Fitting a nanobody to a bacterial glutaredoxin family protein

This site on a bacterial glutaredoxin family protein poses a mixed chemical problem. Greasy side chains sit among charged ones on a surface of loops and helices, so a nanobody has to cover nonpolar patches without leaving buried polar groups short of partners.

Target sequence: MLMLTLTLFHTDGCHLCEQAWALVEQAGLAGRTRRCDILDDADWLEAYRVRIPVVRDEAGRELGWPFTLAELQAWLAARE

Starting nanobody: EVQLVESGGGLVQAGGSLRLSCVASGITIDDDNLAWYRQPPGNERDWVATIIGSVTLYADSVKGRFTVSRDNAKNTLYLQMNSLEPEDTATYYCWDQAHRIWGQGTLVTVSS

The two are predicted to dock like this:
């Protein structure tokens, strides 16, 4: 079966990243979202060092902070 | 009403130091991801440093010489620049990621 898999790009100490994770949890997506610390990979650091938190789907679409729960849900719904 | 205003730029000899300030008004920057960029004359704007909570990140060209910090009580972002080189000559801008706003810039000229 196809599963939605999201990635939240973050780093420890990022308060906004904690807020984004709380929205992911409120949307019921925590079990399907990986958290990737941008300090662990040089390409992630280059791509996201001024952009975290960022949510990315498997198709490569990104949603960057700031966003609300409603915006997260709308972004997900627009996946078609 | 929302703005970031940089200051502290000027002319300095190579090997010298400057501290840049970026004062926010109309917003609080307490929890924001903040960055310094610079634009050398005739070139594109380049990333210099980022502060994310307690984490600081630096471009390789400035590591060990520049220190980014913030003072939440003064709603101000700082860039301490030591051991300045002529290649550091640029207009320096602060950036607030959450509000997607740039400052006006402050010019730093490093002479040899």

All structures and effects on binding here are computed predictions, not measurements. Residues are numbered sequentially along each chain, without an antibody numbering scheme.

In the starting model, the binder's CDR1 reaches target H15 and I52, CDR2 lies against target T11, C14, L45, R49 and I52, and CDR3 meets target R51 and W65. The framework adds packing on target R49 and V50. Every edit is to the binder.

1. D31E+N33L, both in CDR1, far outperforms the start in silico and is carried forward. Binder D31 only rested against target H15, whereas the longer E31 hydrogen-bonds to it through both backbone and side chain. Binder position 33 trades a hydrogen bond with the target I52 backbone for nonpolar packing on target V50. CDR2 also gains contacts with target G13, L16 and the R49 backbone. Neither edit can take the credit alone.

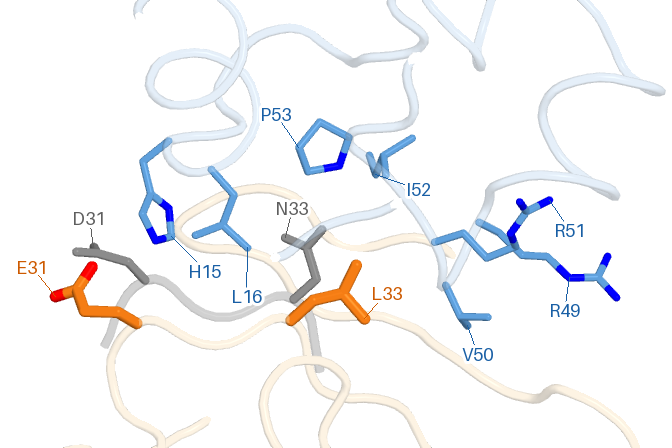
D31E and N33L near target H15, V50 and I52, with old side chains in gray, new ones in orange and target residues in blue. Only one of the repeated predictions is pictured each time, with dashes for its possible hydrogen bonds; the description keeps to bonds found in a majority of the models.

2. L33I is predicted to diminish binding sharply. Binder L33 sits against target V50, but its isomer yields no reliable model of the complex. Hydrophobicity is evidently not enough, and branching next to the backbone may be a poor fit here.

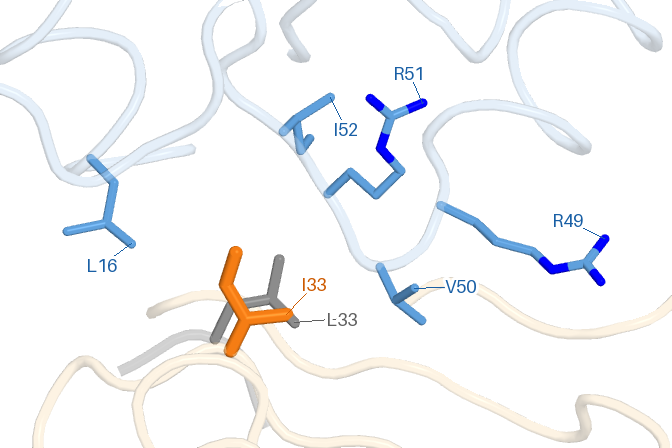
L33I beside target R49, V50 and I52.

3. L33D+T50A underperforms heavily in silico, leaving the binder's placement uncertain. Aspartate puts a charge where leucine covered target V50, and alanine lacks the hydroxyl that binder T50 offers the target R49 backbone. Either could be responsible.

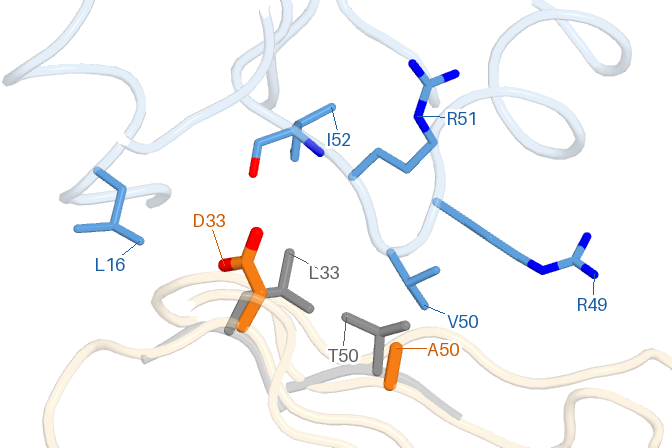
L33D and T50A near target R49, V50 and R51.

4. I52W brings a steep drop in predicted binding. Binder I52, in CDR2, nestles among target C14, L16 and I52, and with tryptophan no dependable arrangement emerges. The indole is probably too bulky for that space.

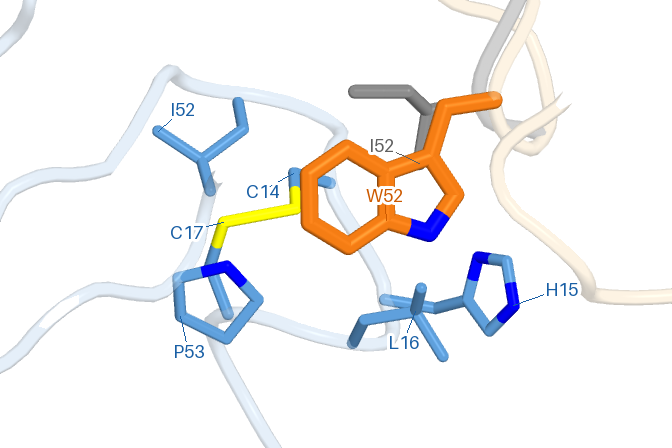
I52W laid onto the earlier design's pose, near target C14, L16 and I52.

5. Q97R outperforms the best design so far in silico and is kept. In CDR3, binder Q97 hydrogen-bonded to the backbone of target R51 and I52. Arginine holds these and reaches the target V50 backbone too, although binder Y37 loses its packing on that valine. A long side chain tipped with hydrogen-bond donors plausibly suits this run of carbonyls.

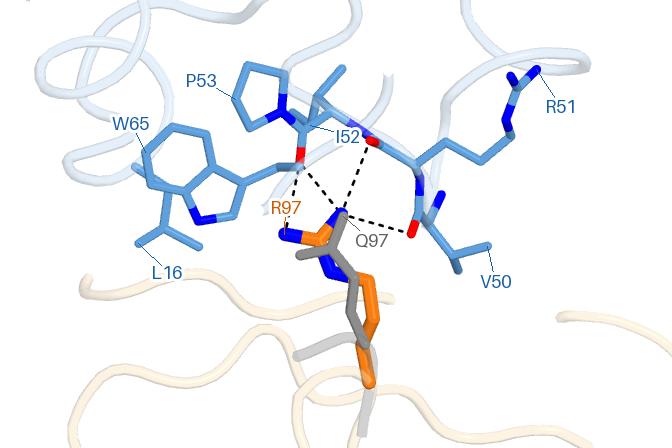
Q97R alongside target V50, R51 and I52.

6. T50Y+I52A+V55N is predicted to weaken binding greatly, and no convincing complex results. Within CDR2, a large ring replaces the threonine bonded to target R49, alanine shortens the side chain covering target C14 and L16, and a polar amide replaces the valine against target G13. Their effects cannot be separated.

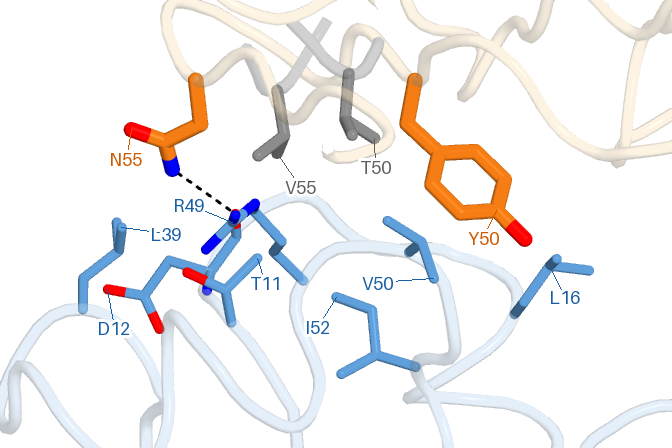
V55N and T50Y with target T11, D12, L39 and R49.

7. V55L+R97Q underperforms by a wide margin in silico. Binder L55 touches target C14 as well as G13, but binder L57 loses target L39 and L45. Glutamine gives up the bond to the target V50 backbone while picking up packing on target W65. Undoing trial 5 likely explains part of the loss, and the larger leucine may add to it.

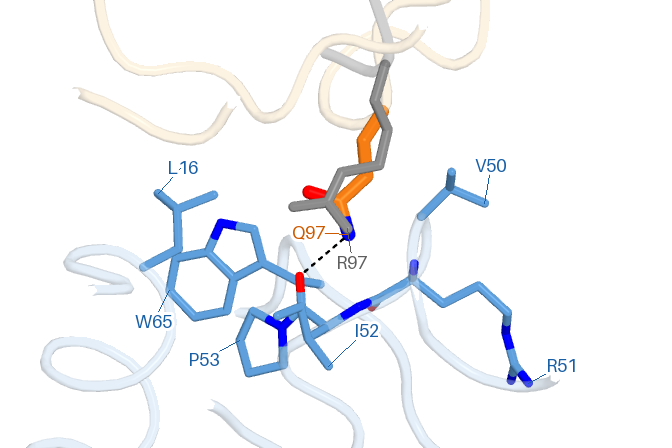
R97Q near target V50, R51, I52 and W65.

8. D32G leaves predicted binding about the same and is not kept. Neither residue at this CDR1 position holds a steady contact with the target. Binder E31 loses its side-chain bond to target H15 and binder L57 leaves target L45 and R49, which suggests that those contacts are dispensable.

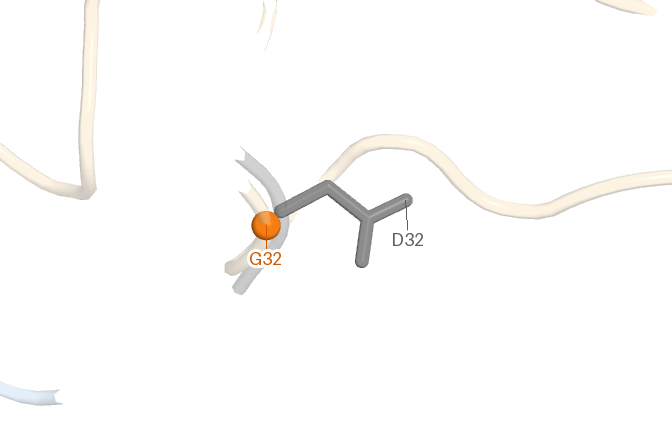
D32G, with no target residue close enough to draw.

9. R97G is predicted to diminish binding severely. Without a side chain, the bonds to the backbone of target V50, R51 and I52 vanish, and binder W95 comes off target V50. New packing by binder E31 and W47 does not compensate. This single edit argues that the arginine side chain is an anchor.

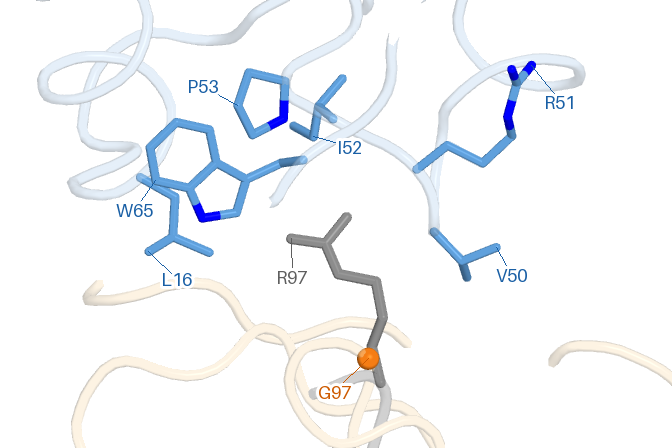
R97G beside target V50, R51 and I52.

10. I52W+V55S strongly underperforms in silico, with no trustworthy docking. The original side chains covered target G13, C14, L16 and I52. Tryptophan alone behaves similarly in trial 4, so a smaller neighbour apparently does not rescue it, and serine's own effect stays unknown.

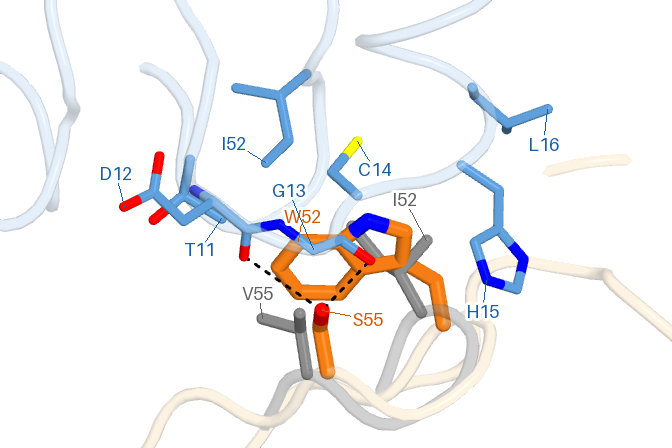
I52W and V55S near target G13, C14 and L16.

11. V55N lowers predicted binding substantially. Binder V55 lay against target G13, while asparagine meets target L39 instead. Despite some new contacts elsewhere, binder E31 loses its backbone bond to target H15, binder T50 its bond to target R49, and binder I52 its packing on target L16. An amide here seems to disturb how the binder seats.

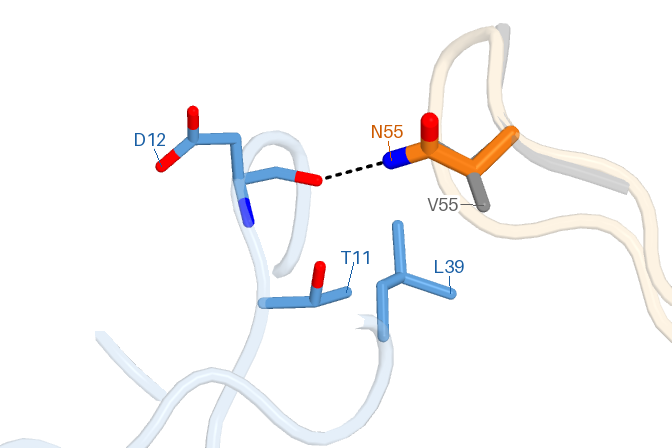
V55N near target T11, D12 and L39, with the old binder laid onto the new pose.

12. G53L+R97G far underperforms the best design so far in silico, and the complex cannot be placed with confidence. Binder G53 only grazed target H15, while binder R97 gripped the backbone of target V50 through I52. Since R97G is already costly alone, this says little about the leucine.

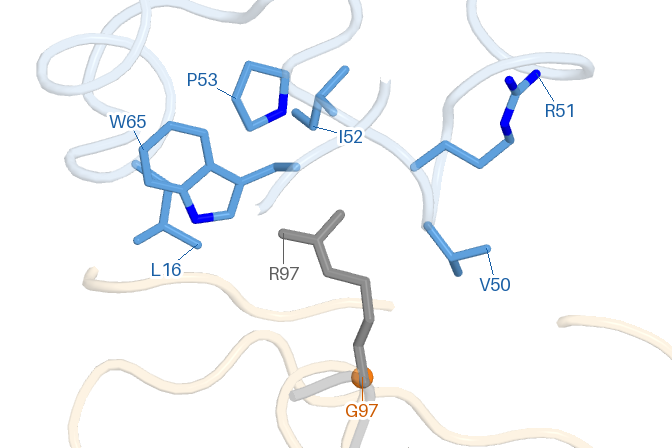
R97G laid onto the earlier design's pose, near target V50, R51 and I52.

13. E31L+G53Q+W95M is expected to diminish binding greatly, and gives no settled pose. Leucine cannot make glutamate's side-chain bond to target H15, glutamine adds bulk beside that same histidine, and methionine replaces the broad CDR3 ring on target V50. No one edit can be singled out.

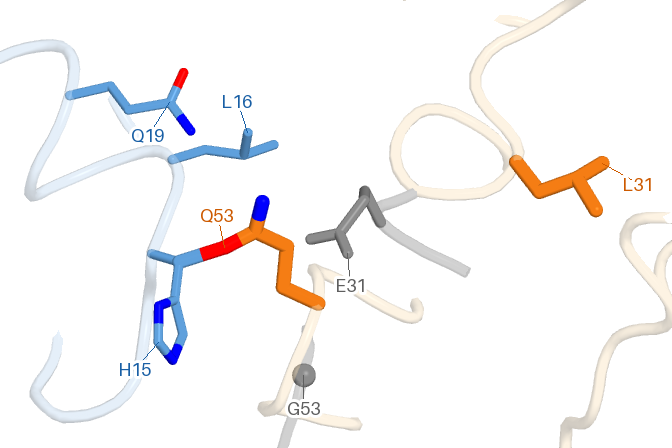
G53Q and E31L with target H15, L16 and Q19.

14. D32G+V55A+L57I is predicted to boost binding and becomes the best design so far. Binder A55 still lies on target G13, binder I57 keeps target L39 while releasing L45 and R49, and binder G32 brushes target H15 and L16. New hydrogen bonds link the binder G53 backbone to target H15 and binder S54 to the target G13 backbone, though binder E31 loses its side-chain bond. The smaller alanine may let CDR2 settle closer, but only D32G has been tried alone, with little effect.

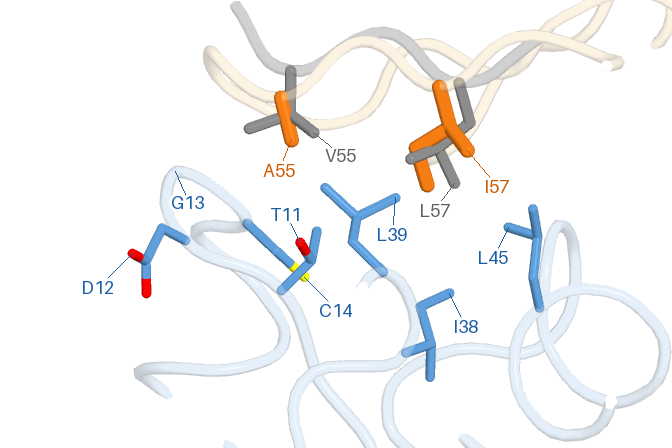
L57I and V55A near target G13, L39 and L45.

15. T50S+S54W underperforms drastically in silico. Serine retains a hydroxyl yet loses threonine's bond to the target R49 backbone. Tryptophan replaces the hydrogen bonds to target G13 with packing there and a backbone bond to target D12. The binder shifts, pulling its I52 off target C14 and L16, perhaps to accommodate the ring.

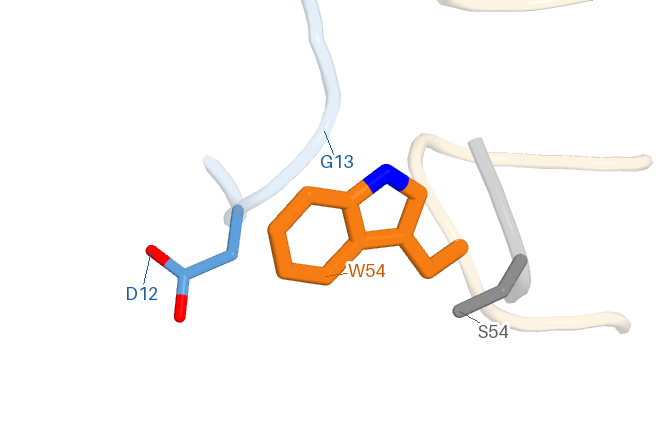
S54W beside target D12 and G13, with the old binder laid onto the new pose.

16. S54H+R97P causes a large fall in predicted binding. Histidine preserves the backbone-to-backbone bond with target G13 but not the one from serine's hydroxyl. Proline, which has no donor, merely skims target V50 where arginine bonded to the loop. Given trial 9, losing arginine is a likely contributor.

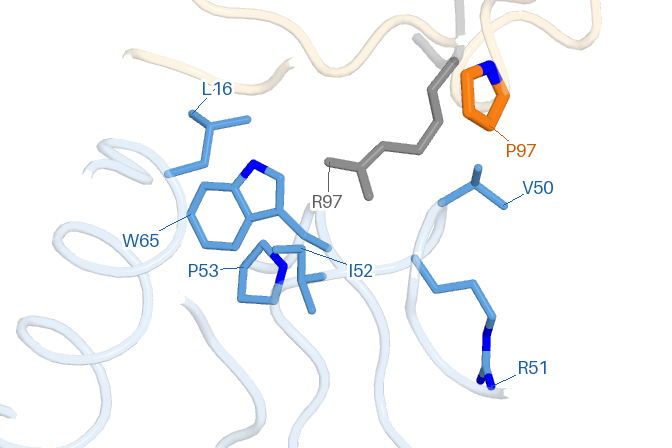
R97P near target V50, R51 and I52.

17. L33Y+A35V+I57V is predicted to diminish binding markedly. Binder Y33 keeps leucine's contact with target V50 and adds bonds to the backbone of target R49, R51 and I52. Binder V35 presses on target V50, which alanine hardly reached, and binder position 57 moves from target L39 to L45. However, the pose shifts and earlier contacts with target H15, L16 and R49 are lost, which may outweigh the local gains.

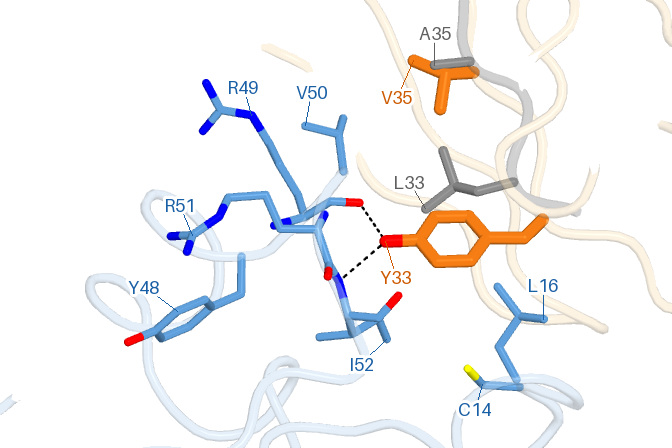
L33Y and A35V with target R49, V50, R51 and I52.

18. T50F+R97F underperforms severely in silico, without a credible bound arrangement. Both original side chains hydrogen-bonded to the target backbone between R49 and I52, and phenyl rings cannot replace those bonds.

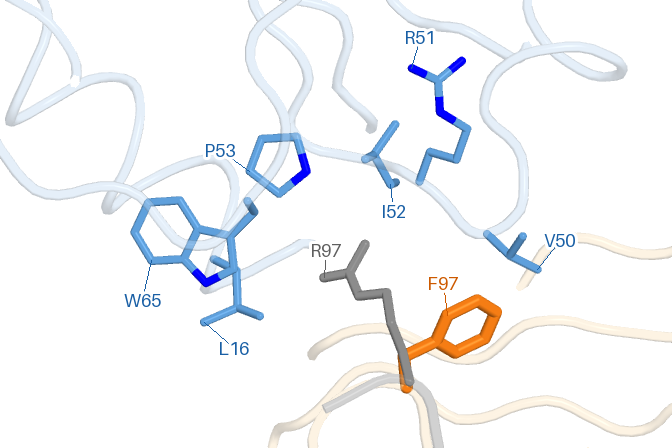
R97F from the double edit, laid onto the earlier design's pose near target V50, R51 and I52.

19. R97F alone is predicted to diminish binding sharply, again leaving no reliable pose. It removes the donors facing the backbone of target V50, R51 and I52. Together with the glycine and glutamine results, this suggests that the position needs reach and hydrogen bonding, which bulk cannot supply.

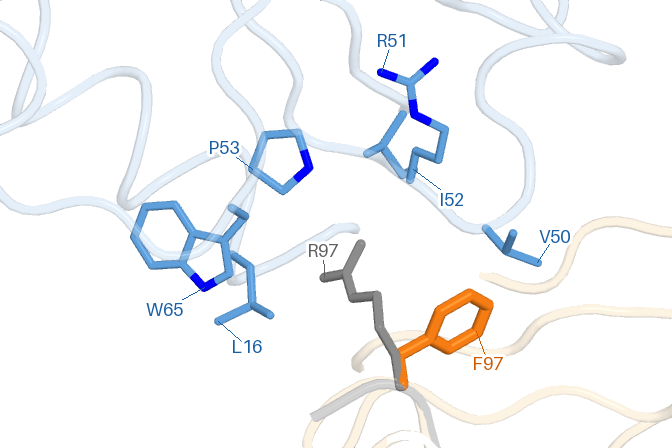
R97F laid onto the earlier design's pose, near target V50, I52 and W65.

The overall best is the design from trial 14, carrying D31E+D32G+N33L+V55A+L57I+Q97R. It far outperforms the start in silico, and its interface is predicted with confidence.

Final sequence: EVQLVESGGGLVQAGGSLRLSCVASGITIDEGLLAWYRQPPGNERDWVATIIGSATIYADSVKGRFTVSRDNAKNTLYLQMNSLEPEDTATYYCWDRAHRIWGQGTLVTVSS

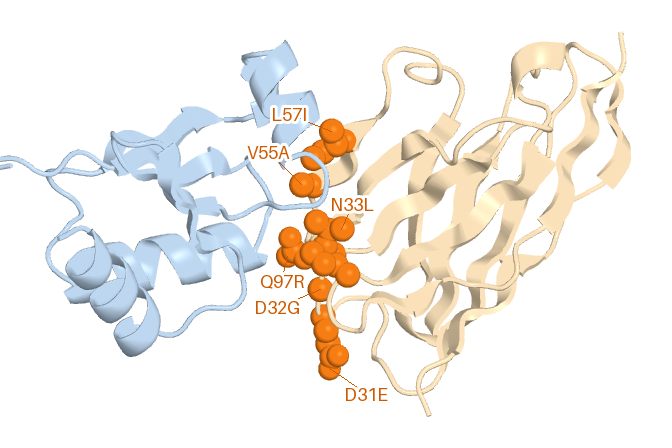
The whole final complex, with the target in pale blue, the binder in pale orange and side chains that differ from the start as orange spheres.

The predictions favor a binder that hydrogen-bonds to two stretches of this target. Along the backbone of target R49 to I52, they favor arginine at binder position 97 and threonine at 50. Around target G13 and H15, they favor a compact binder turn of G53, S54 and A55, supported by the backbone of binder E31. Nonpolar packing completes the modelled interface: binder L33 and W95 on target V50, binder I52 on target C14 and L16, binder I57 on target L39, and binder W47 on target R49.

The clearest things to avoid, judging from single edits to the binder, are isoleucine at 33, tryptophan at 52, asparagine at 55, and glycine or phenylalanine at 97. Bulky residues at binder positions 50, 53 and 54 also look unfavorable, though they appear only in combinations. Overall, the predictions favor closely fitted side chains that preserve the backbone hydrogen bonds over larger ones that add contacts but move the binder.